Scientist: How does an antibody grip a surface that mixes greasy side chains with charged loops? Burying the former pays, but stripping water from the latter costs energy unless they find partners. The target is a bacterial dockerin type I repeat-containing protein: MLNEKLTGANIQYQERIIGDVNADGALTISDVVLLQKWLLAVPDTQLADWKAADFNEDQTLNGFDLCQMRYALLKQEENAKQ

The starting antibody Fv, numbered sequentially along each chain, is: VH: EVQLQQSGAELVKPGASVKLSCTASGFTYTNYYMHWVKQRPEQGLEWIGRIDMLLLSTKYDPKFQGKATITADTSSNTAYLQLSSLTSEDTAVYYCARGEEMLYWGQGTTLTVSS VL: DIVLTQSQKFMSTSVGDRVSVTCKASQNDLEYLAWYQQKPGQSPKALIYSISNRASGVPDRFTGSGSGTDFTLTISNVQSEDLAEYFCQQIYNGIGTFGGGTKLEIK

Backbone model:
Amino acid sequence: MLNEKLTGANIQYQERIIGDVNADGALTISDVVLLQKWLLAVPDTQLADWKAADFNEDQTLNGFDLCQMRYALLKQEENAKQ
Amino acid sequence: EVQLQQSGAELVKPGASVKLSCTASGFTYTNYYMHWVKQRPEQGLEWIGRIDMLLLSTKYDPKFQGKATITADTSSNTAYLQLSSLTSEDTAVYYCARGEEMLYWGQGTTLTVSS
Amino acid sequence: DIVLTQSQKFMSTSVGDRVSVTCKASQNDLEYLAWYQQKPGQSPKALIYSISNRASGVPDRFTGSGSGTDFTLTISNVQSEDLAEYFCQQIYNGIGTFGGGTKLEIK
């Protein structure tokens, strides 16, 4: 099915990082901000890799995905302190 | 270079349970999926399910609901596949594979279920 | 419940030939389509991801193509080391499915 809500460039990468919607190779706070802008329909907001934010893999992005992304960022930071 | 190391071969009796493991190394930390795949002798590949290695959410092929349980220990980058109520139909090589499109594969673990 | 059909279970070819392995999906709702090579006695190896992107280290004689329900792995200038079984694989709503496999024999 066509995903009418999303636009983006062709992604050429080795491995998708879950949550990395700007496709810069890391999950950071900038990904959370970008997803939030997209969900609020802020003009000129584009997700380079929207599937990275589809945490329940239902091909739809919503507030659940934002909550999961924030939680993933926190878990990632906890693991990095090890 | 991502590497996946799987646990050793298992010989078990029907009715038992077994827990196989797959440990990932050779990378900076990333949020990724780990998949489990079954291959019976002289047969094709069957997808069992996958786990989000950070958030621990799972999805399974319906054919493996009740048979397979996928878990993980995020701190050790290890995923587990538990198979219950083993029968001869469970005799197979089991692979782990990493990434949404399974770009990295483990070496396989041979499970033999025999009386 | 997406089914992937690889209609040819066996194919035979010669070094230097061009061969195409086909994969047909039962629905056109695929998120991903990938191709894997499994040489005798080895683990599967990724060849193609997202329909047409070669995995790292894969020779450019391997190309993936297709759309809708019809997908093809093409091997140009076949080499003796291409003796393997080839599987397509898809993901839809997080659920994966493999095709039945195509064994390529090299004369």

Colleague: Every structure and binding effect here is a computed prediction, not a measurement.

Scientist: What about serine in place of heavy-chain Asp52 and phenylalanine in place of heavy-chain Leu55?

Colleague: The predicted effect is negative. Asp52 only grazes target Ile18, while Leu55 rests against target Phe55, Tyr71 and Ala72. The variant has no reliable pose, so contacts cannot explain the loss.

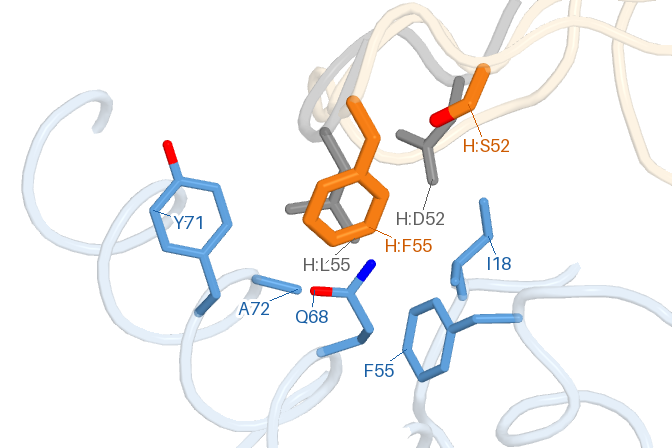
Heavy-chain Ser52 and Phe55 near target Ile18, Phe55 and Tyr71, with old side chains gray, new ones orange and target residues blue. These views use one predicted model apiece and draw its polar contacts as dashes; the text goes by what most predictions agree on, which may be fewer bonds.

Scientist: And tryptophan in place of heavy-chain Leu55?

Colleague: Computed binding goes down, again with an uncertain pose. The bulky ring may not fit the hydrophobic patch that leucine occupies.

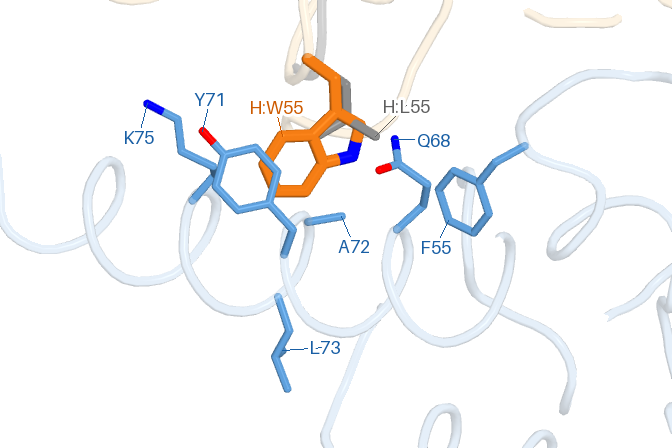
Heavy-chain Trp55, overlaid on the baseline pose, near target Phe55, Tyr71 and Ala72.

Scientist: Leucine in place of light-chain Tyr49, with tryptophan in place of light-chain Tyr92?

Colleague: This variant is predicted to bind far more tightly and becomes the baseline. Position 49 trades a hydrogen bond to target Tyr13's backbone for packing against that residue, and Trp92 lies against target Gln59, which tyrosine hardly reached. The pose shifts, and heavy-chain Glu101 also engages Tyr13. Better packing may contribute, but neither mutation is isolated.

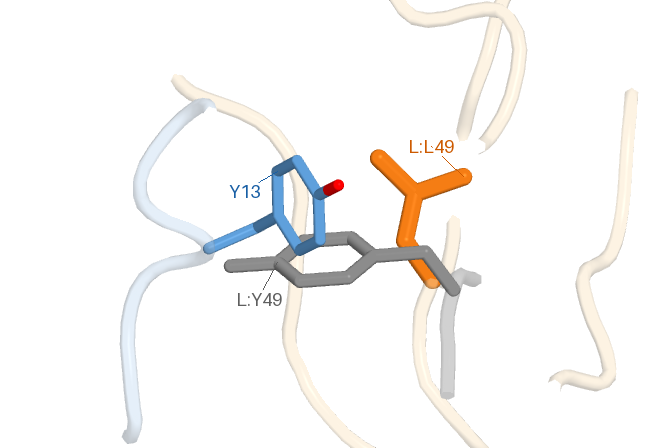
Light-chain Leu49 beside target Tyr13.

Scientist: Threonine in place of light-chain Ile91?

Colleague: Computed binding goes up, so threonine stays. Neither side chain touches the target steadily, suggesting an indirect effect. Light-chain Trp92 gains packing on target Trp50 and heavy-chain Lys59 a salt bridge to target Glu57, though other contacts disappear.

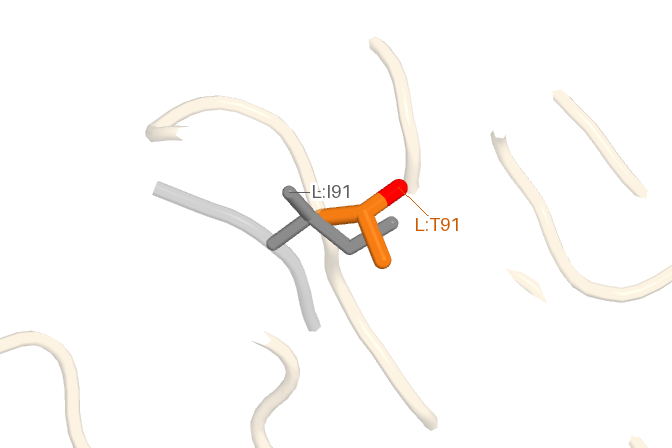
Light-chain Thr91, with no target residue close enough to draw.

Scientist: Phenylalanine in place of heavy-chain Leu55, with histidine in place of light-chain Asn53?

Colleague: The pair is predicted to bind more weakly. The phenylalanine exchanges target Ala72 for Gln68, and histidine adds target Gln12 to asparagine's contacts with Ile11 and Tyr13. Meanwhile heavy-chain Asn31 loses its hydrogen bonds to target Ile18, perhaps outweighing the new packing.

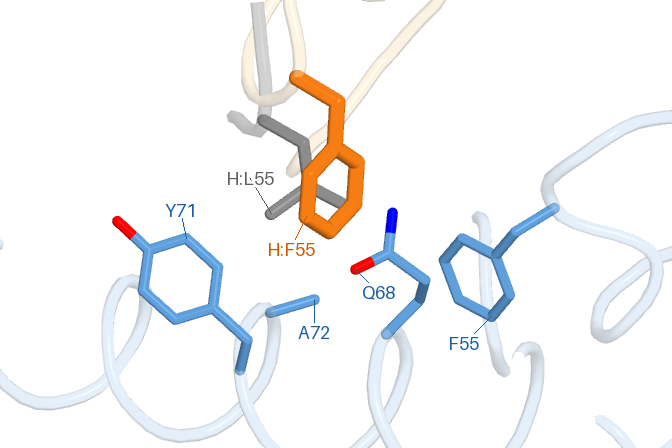
Heavy-chain Phe55 near target Phe55, Gln68, Tyr71 and Ala72.

Scientist: Lysine in place of both heavy-chain Asp52 and light-chain Asn93?

Colleague: The predicted effect is negative. Lys52 packs on target Ile18, which aspartate only brushed, and bonds to target Phe55's backbone. Lys93, like asparagine, remains peripheral to target Glu57. Lost hydrogen bonds from heavy-chain Asn31 and Glu101 may cancel the gains.

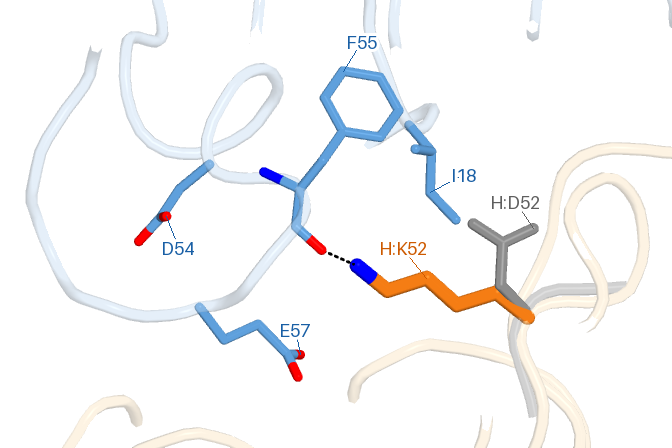
Heavy-chain Lys52 near target Ile18, Phe55 and Glu57.

Scientist: Lysine in place of heavy-chain Tyr104, with glutamine in place of light-chain Asn53?

Colleague: Computed binding holds about level, and the baseline stands. Position 104 gives up only a glancing contact with target Glu15, and glutamine covers target Ile11 and Tyr13 as asparagine does.

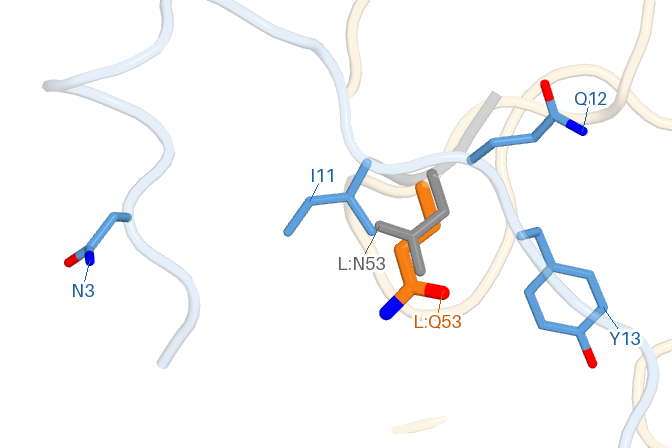
Light-chain Gln53 near target Ile11 and Tyr13.

Scientist: Glutamine in place of heavy-chain Glu100, with leucine in place of light-chain Glu31?

Colleague: The predicted effect is positive, making this the baseline. Glu100 lay against target Arg16 but near the like-charged target Glu57. Neutral glutamine presumably relieves that repulsion, and it hydrogen-bonds to Arg16 and target Lys51's backbone. Where Glu31 had no stable contact, leucine packs on target Trp50 and Gln59, its backbone bonding to Lys51 and Gln59. Either mutation could be responsible, and the gain comes despite losing the salt bridges from heavy-chain Arg50 and Lys59 to Glu57.

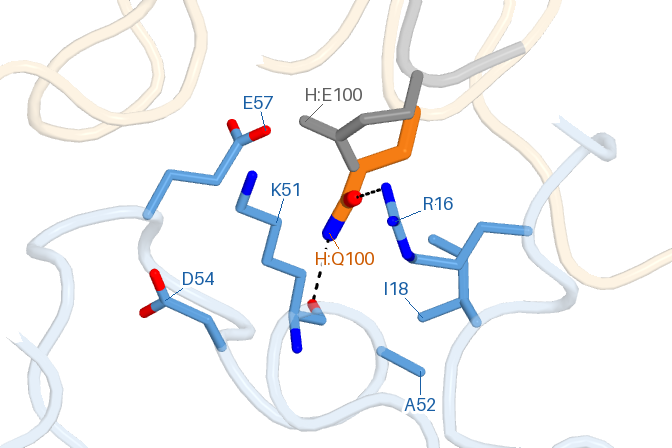
Heavy-chain Gln100 near target Arg16, Lys51 and Glu57.

Scientist: Glycine in place of heavy-chain Leu54?

Colleague: Computed binding goes down. Leucine lies along the target helix at Ala72, Lys75 and Gln76, whereas glycine scarcely reaches Lys75. The missing side chain probably leaves that surface uncovered.

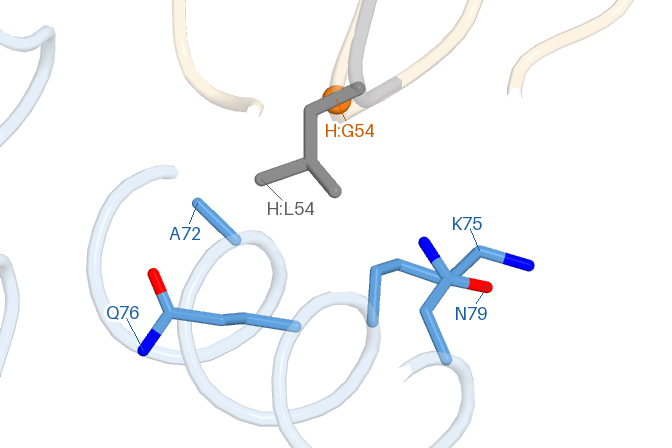
Heavy-chain Gly54 near target Ala72, Lys75 and Gln76.

Scientist: Serine in place of light-chain Leu30, with valine in place of light-chain Arg54?

Colleague: That is predicted to bind much more weakly. Position 30 stays marginal, drifting from target Gln59 toward Lys51. Valine replaces arginine's hydrogen bond to target Asn10 with packing and adds backbone bonds to target Ile11 and Gln12. Heavy-chain Gln100 loses its bond to target Arg16, but the contacts do not clearly explain so large a drop.

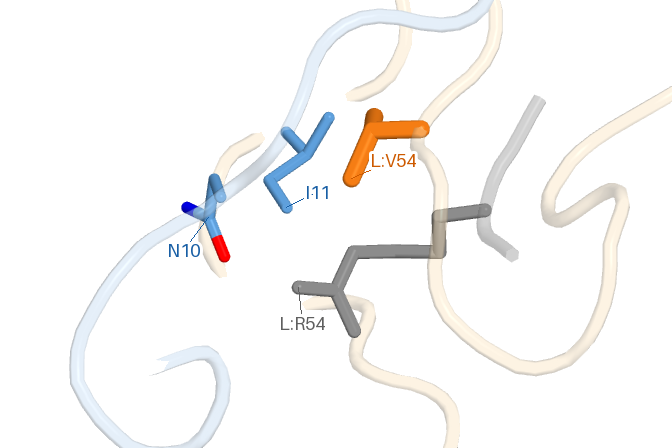
Light-chain Val54 near target Asn10 and Ile11.

Scientist: Isoleucine in place of heavy-chain Asn31, with leucine in place of light-chain Asn53?

Colleague: The predicted effect is negative. Asn31 packs on target Ile17 and Ile18, hydrogen-bonding to Ile18's backbone and to target Gln76. Isoleucine packs on target Ile18 and Leu27 but makes none of those bonds. Leu53 keeps the contacts with target Ile11 and Tyr13.

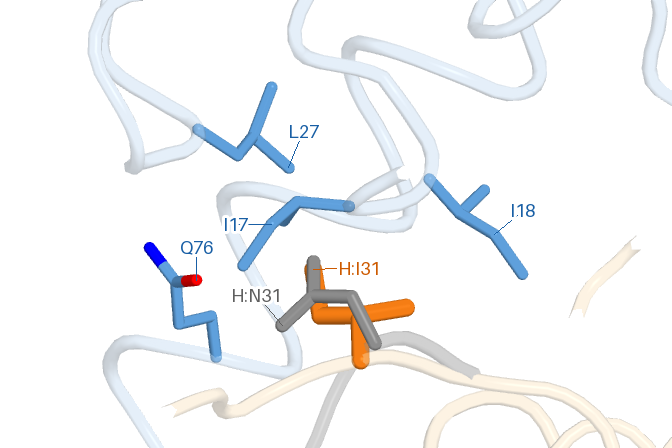
Heavy-chain Ile31 near target Ile17, Ile18, Leu27 and Gln76.

Scientist: And isoleucine in place of heavy-chain Asn31 alone?

Colleague: Computed binding goes down sharply. Only packing on target Ile18 survives there. Despite its greasy neighbors, this position seems to need an amide that can bond to exposed backbone. The comparison also hints that light-chain Leu53 softened the previous loss.

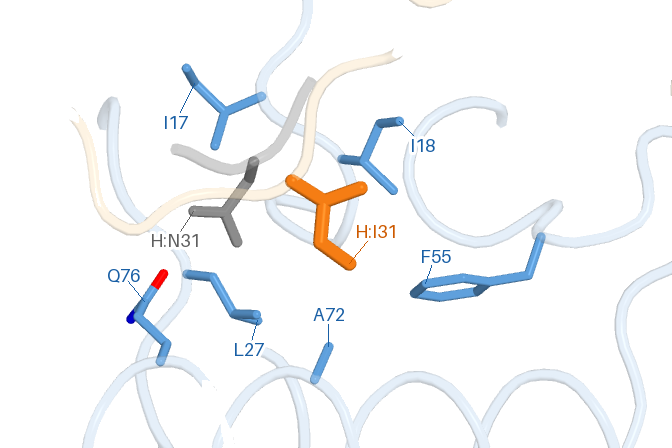
Heavy-chain Ile31 near target Ile17, Ile18 and Gln76.

Scientist: Asparagine in place of heavy-chain Tyr33?

Colleague: The predicted effect is roughly neutral, so tyrosine stays. Its packing on target Ile18 and bond to target Phe55's backbone give way to faint contacts with Ile18 and Glu57. Heavy-chain Leu55 regains packing on Phe55, possibly compensating.

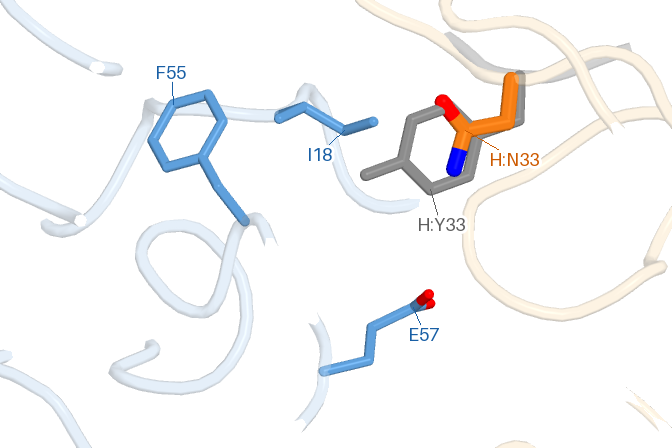
Heavy-chain Asn33 near target Ile18, Phe55 and Glu57.

Scientist: Phenylalanine in place of both heavy-chain Leu103 and light-chain Leu49?

Colleague: This variant is predicted to bind more weakly. Phe103 adds target Gln14 to leucine's contacts with Tyr13 and Glu15, but Phe49 loses hold of Tyr13, and heavy-chain Glu101 loses its bond to it. Two rings may crowd this spot.

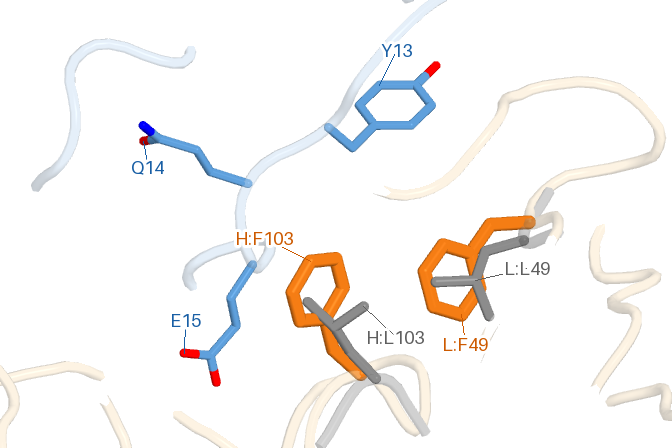
Heavy-chain Phe103 and light-chain Phe49 near target Tyr13, Gln14 and Glu15.

Scientist: Isoleucine in place of heavy-chain Asn31, with aspartate in place of heavy-chain Leu103?

Colleague: The predicted effect is strongly negative. Isoleucine again forfeits the hydrogen bonds. Asp103 keeps target Tyr13 but loses target Glu15, perhaps through charge repulsion. Since Ile31 alone causes a large drop, aspartate's share is unclear.

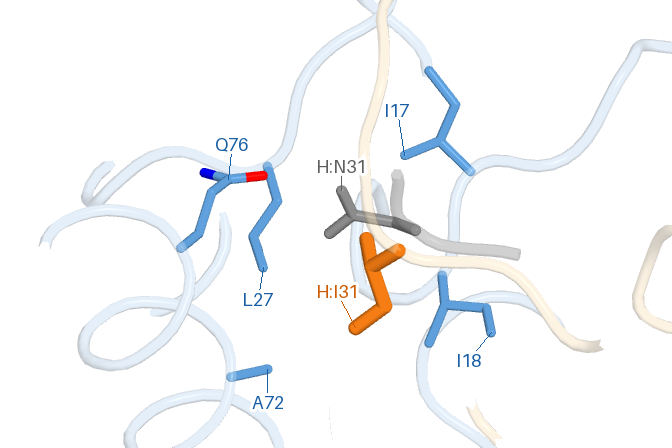
Heavy-chain Ile31 near target Ile17, Ile18 and Gln76.

Scientist: Proline in place of heavy-chain Leu54, with tyrosine in place of heavy-chain Arg98?

Colleague: Computed binding goes down steeply. Proline surrenders leucine's packing on the target helix, merely skimming Ile18 and Lys75, and tyrosine cannot keep arginine's salt bridge to target Glu15. Both losses plausibly matter.

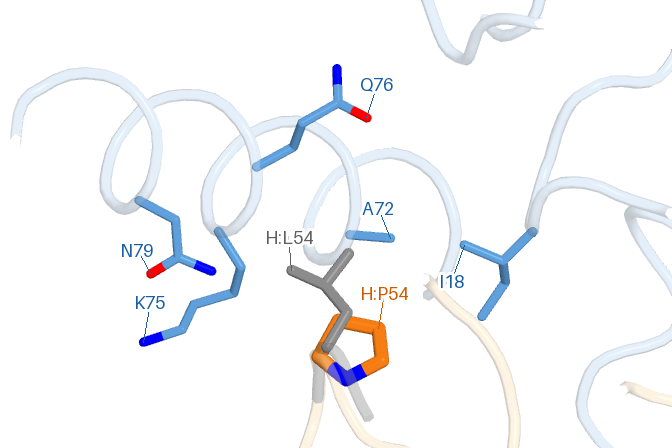
Heavy-chain Pro54 near target Ile18, Ala72, Lys75 and Gln76.

Scientist: Which design comes out best?

Colleague: The one carrying heavy-chain Gln100 and light-chain Leu31, Leu49, Thr91 and Trp92. It is predicted to bind far more tightly than the start, with a confidently modelled interface: VH: EVQLQQSGAELVKPGASVKLSCTASGFTYTNYYMHWVKQRPEQGLEWIGRIDMLLLSTKYDPKFQGKATITADTSSNTAYLQLSSLTSEDTAVYYCARGQEMLYWGQGTTLTVSS VL: DIVLTQSQKFMSTSVGDRVSVTCKASQNDLLYLAWYQQKPGQSPKALILSISNRASGVPDRFTGSGSGTDFTLTISNVQSEDLAEYFCQQTWNGIGTFGGGTKLEIK

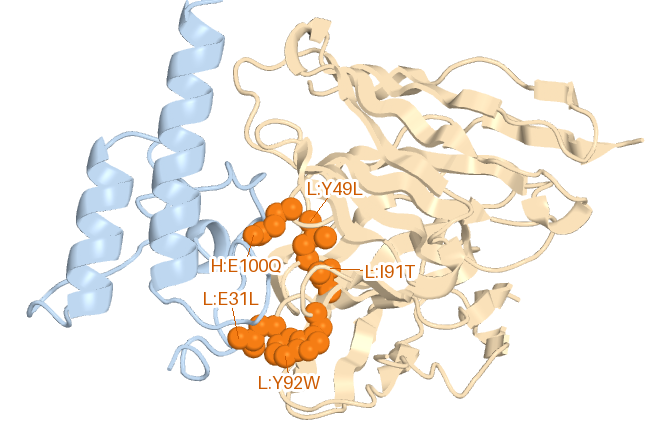
The final complex, with the target pale blue, the binder pale orange and the changed side chains as orange spheres.

Scientist: So what does this target want?

Colleague: The predictions favor heavy-chain Asn31 bonding to target Ile18's backbone, and leucines at heavy-chain 54 and 55 against the target helix from Tyr71 to Gln76. They also favor threonine at light-chain 91. With less certainty, because the mutations came in pairs, they favor leucines at light-chain 49 and heavy-chain 103 around target Tyr13, light-chain Leu31 and Trp92 around target Gln59, neutral heavy-chain Gln100 between target Arg16 and Glu57, and heavy-chain Arg98 facing target Glu15. Heavy-chain 33 appears more tolerant. The predictions argue against isoleucine at heavy-chain 31, glycine or proline at heavy-chain 54, and aromatic rings at heavy-chain 55.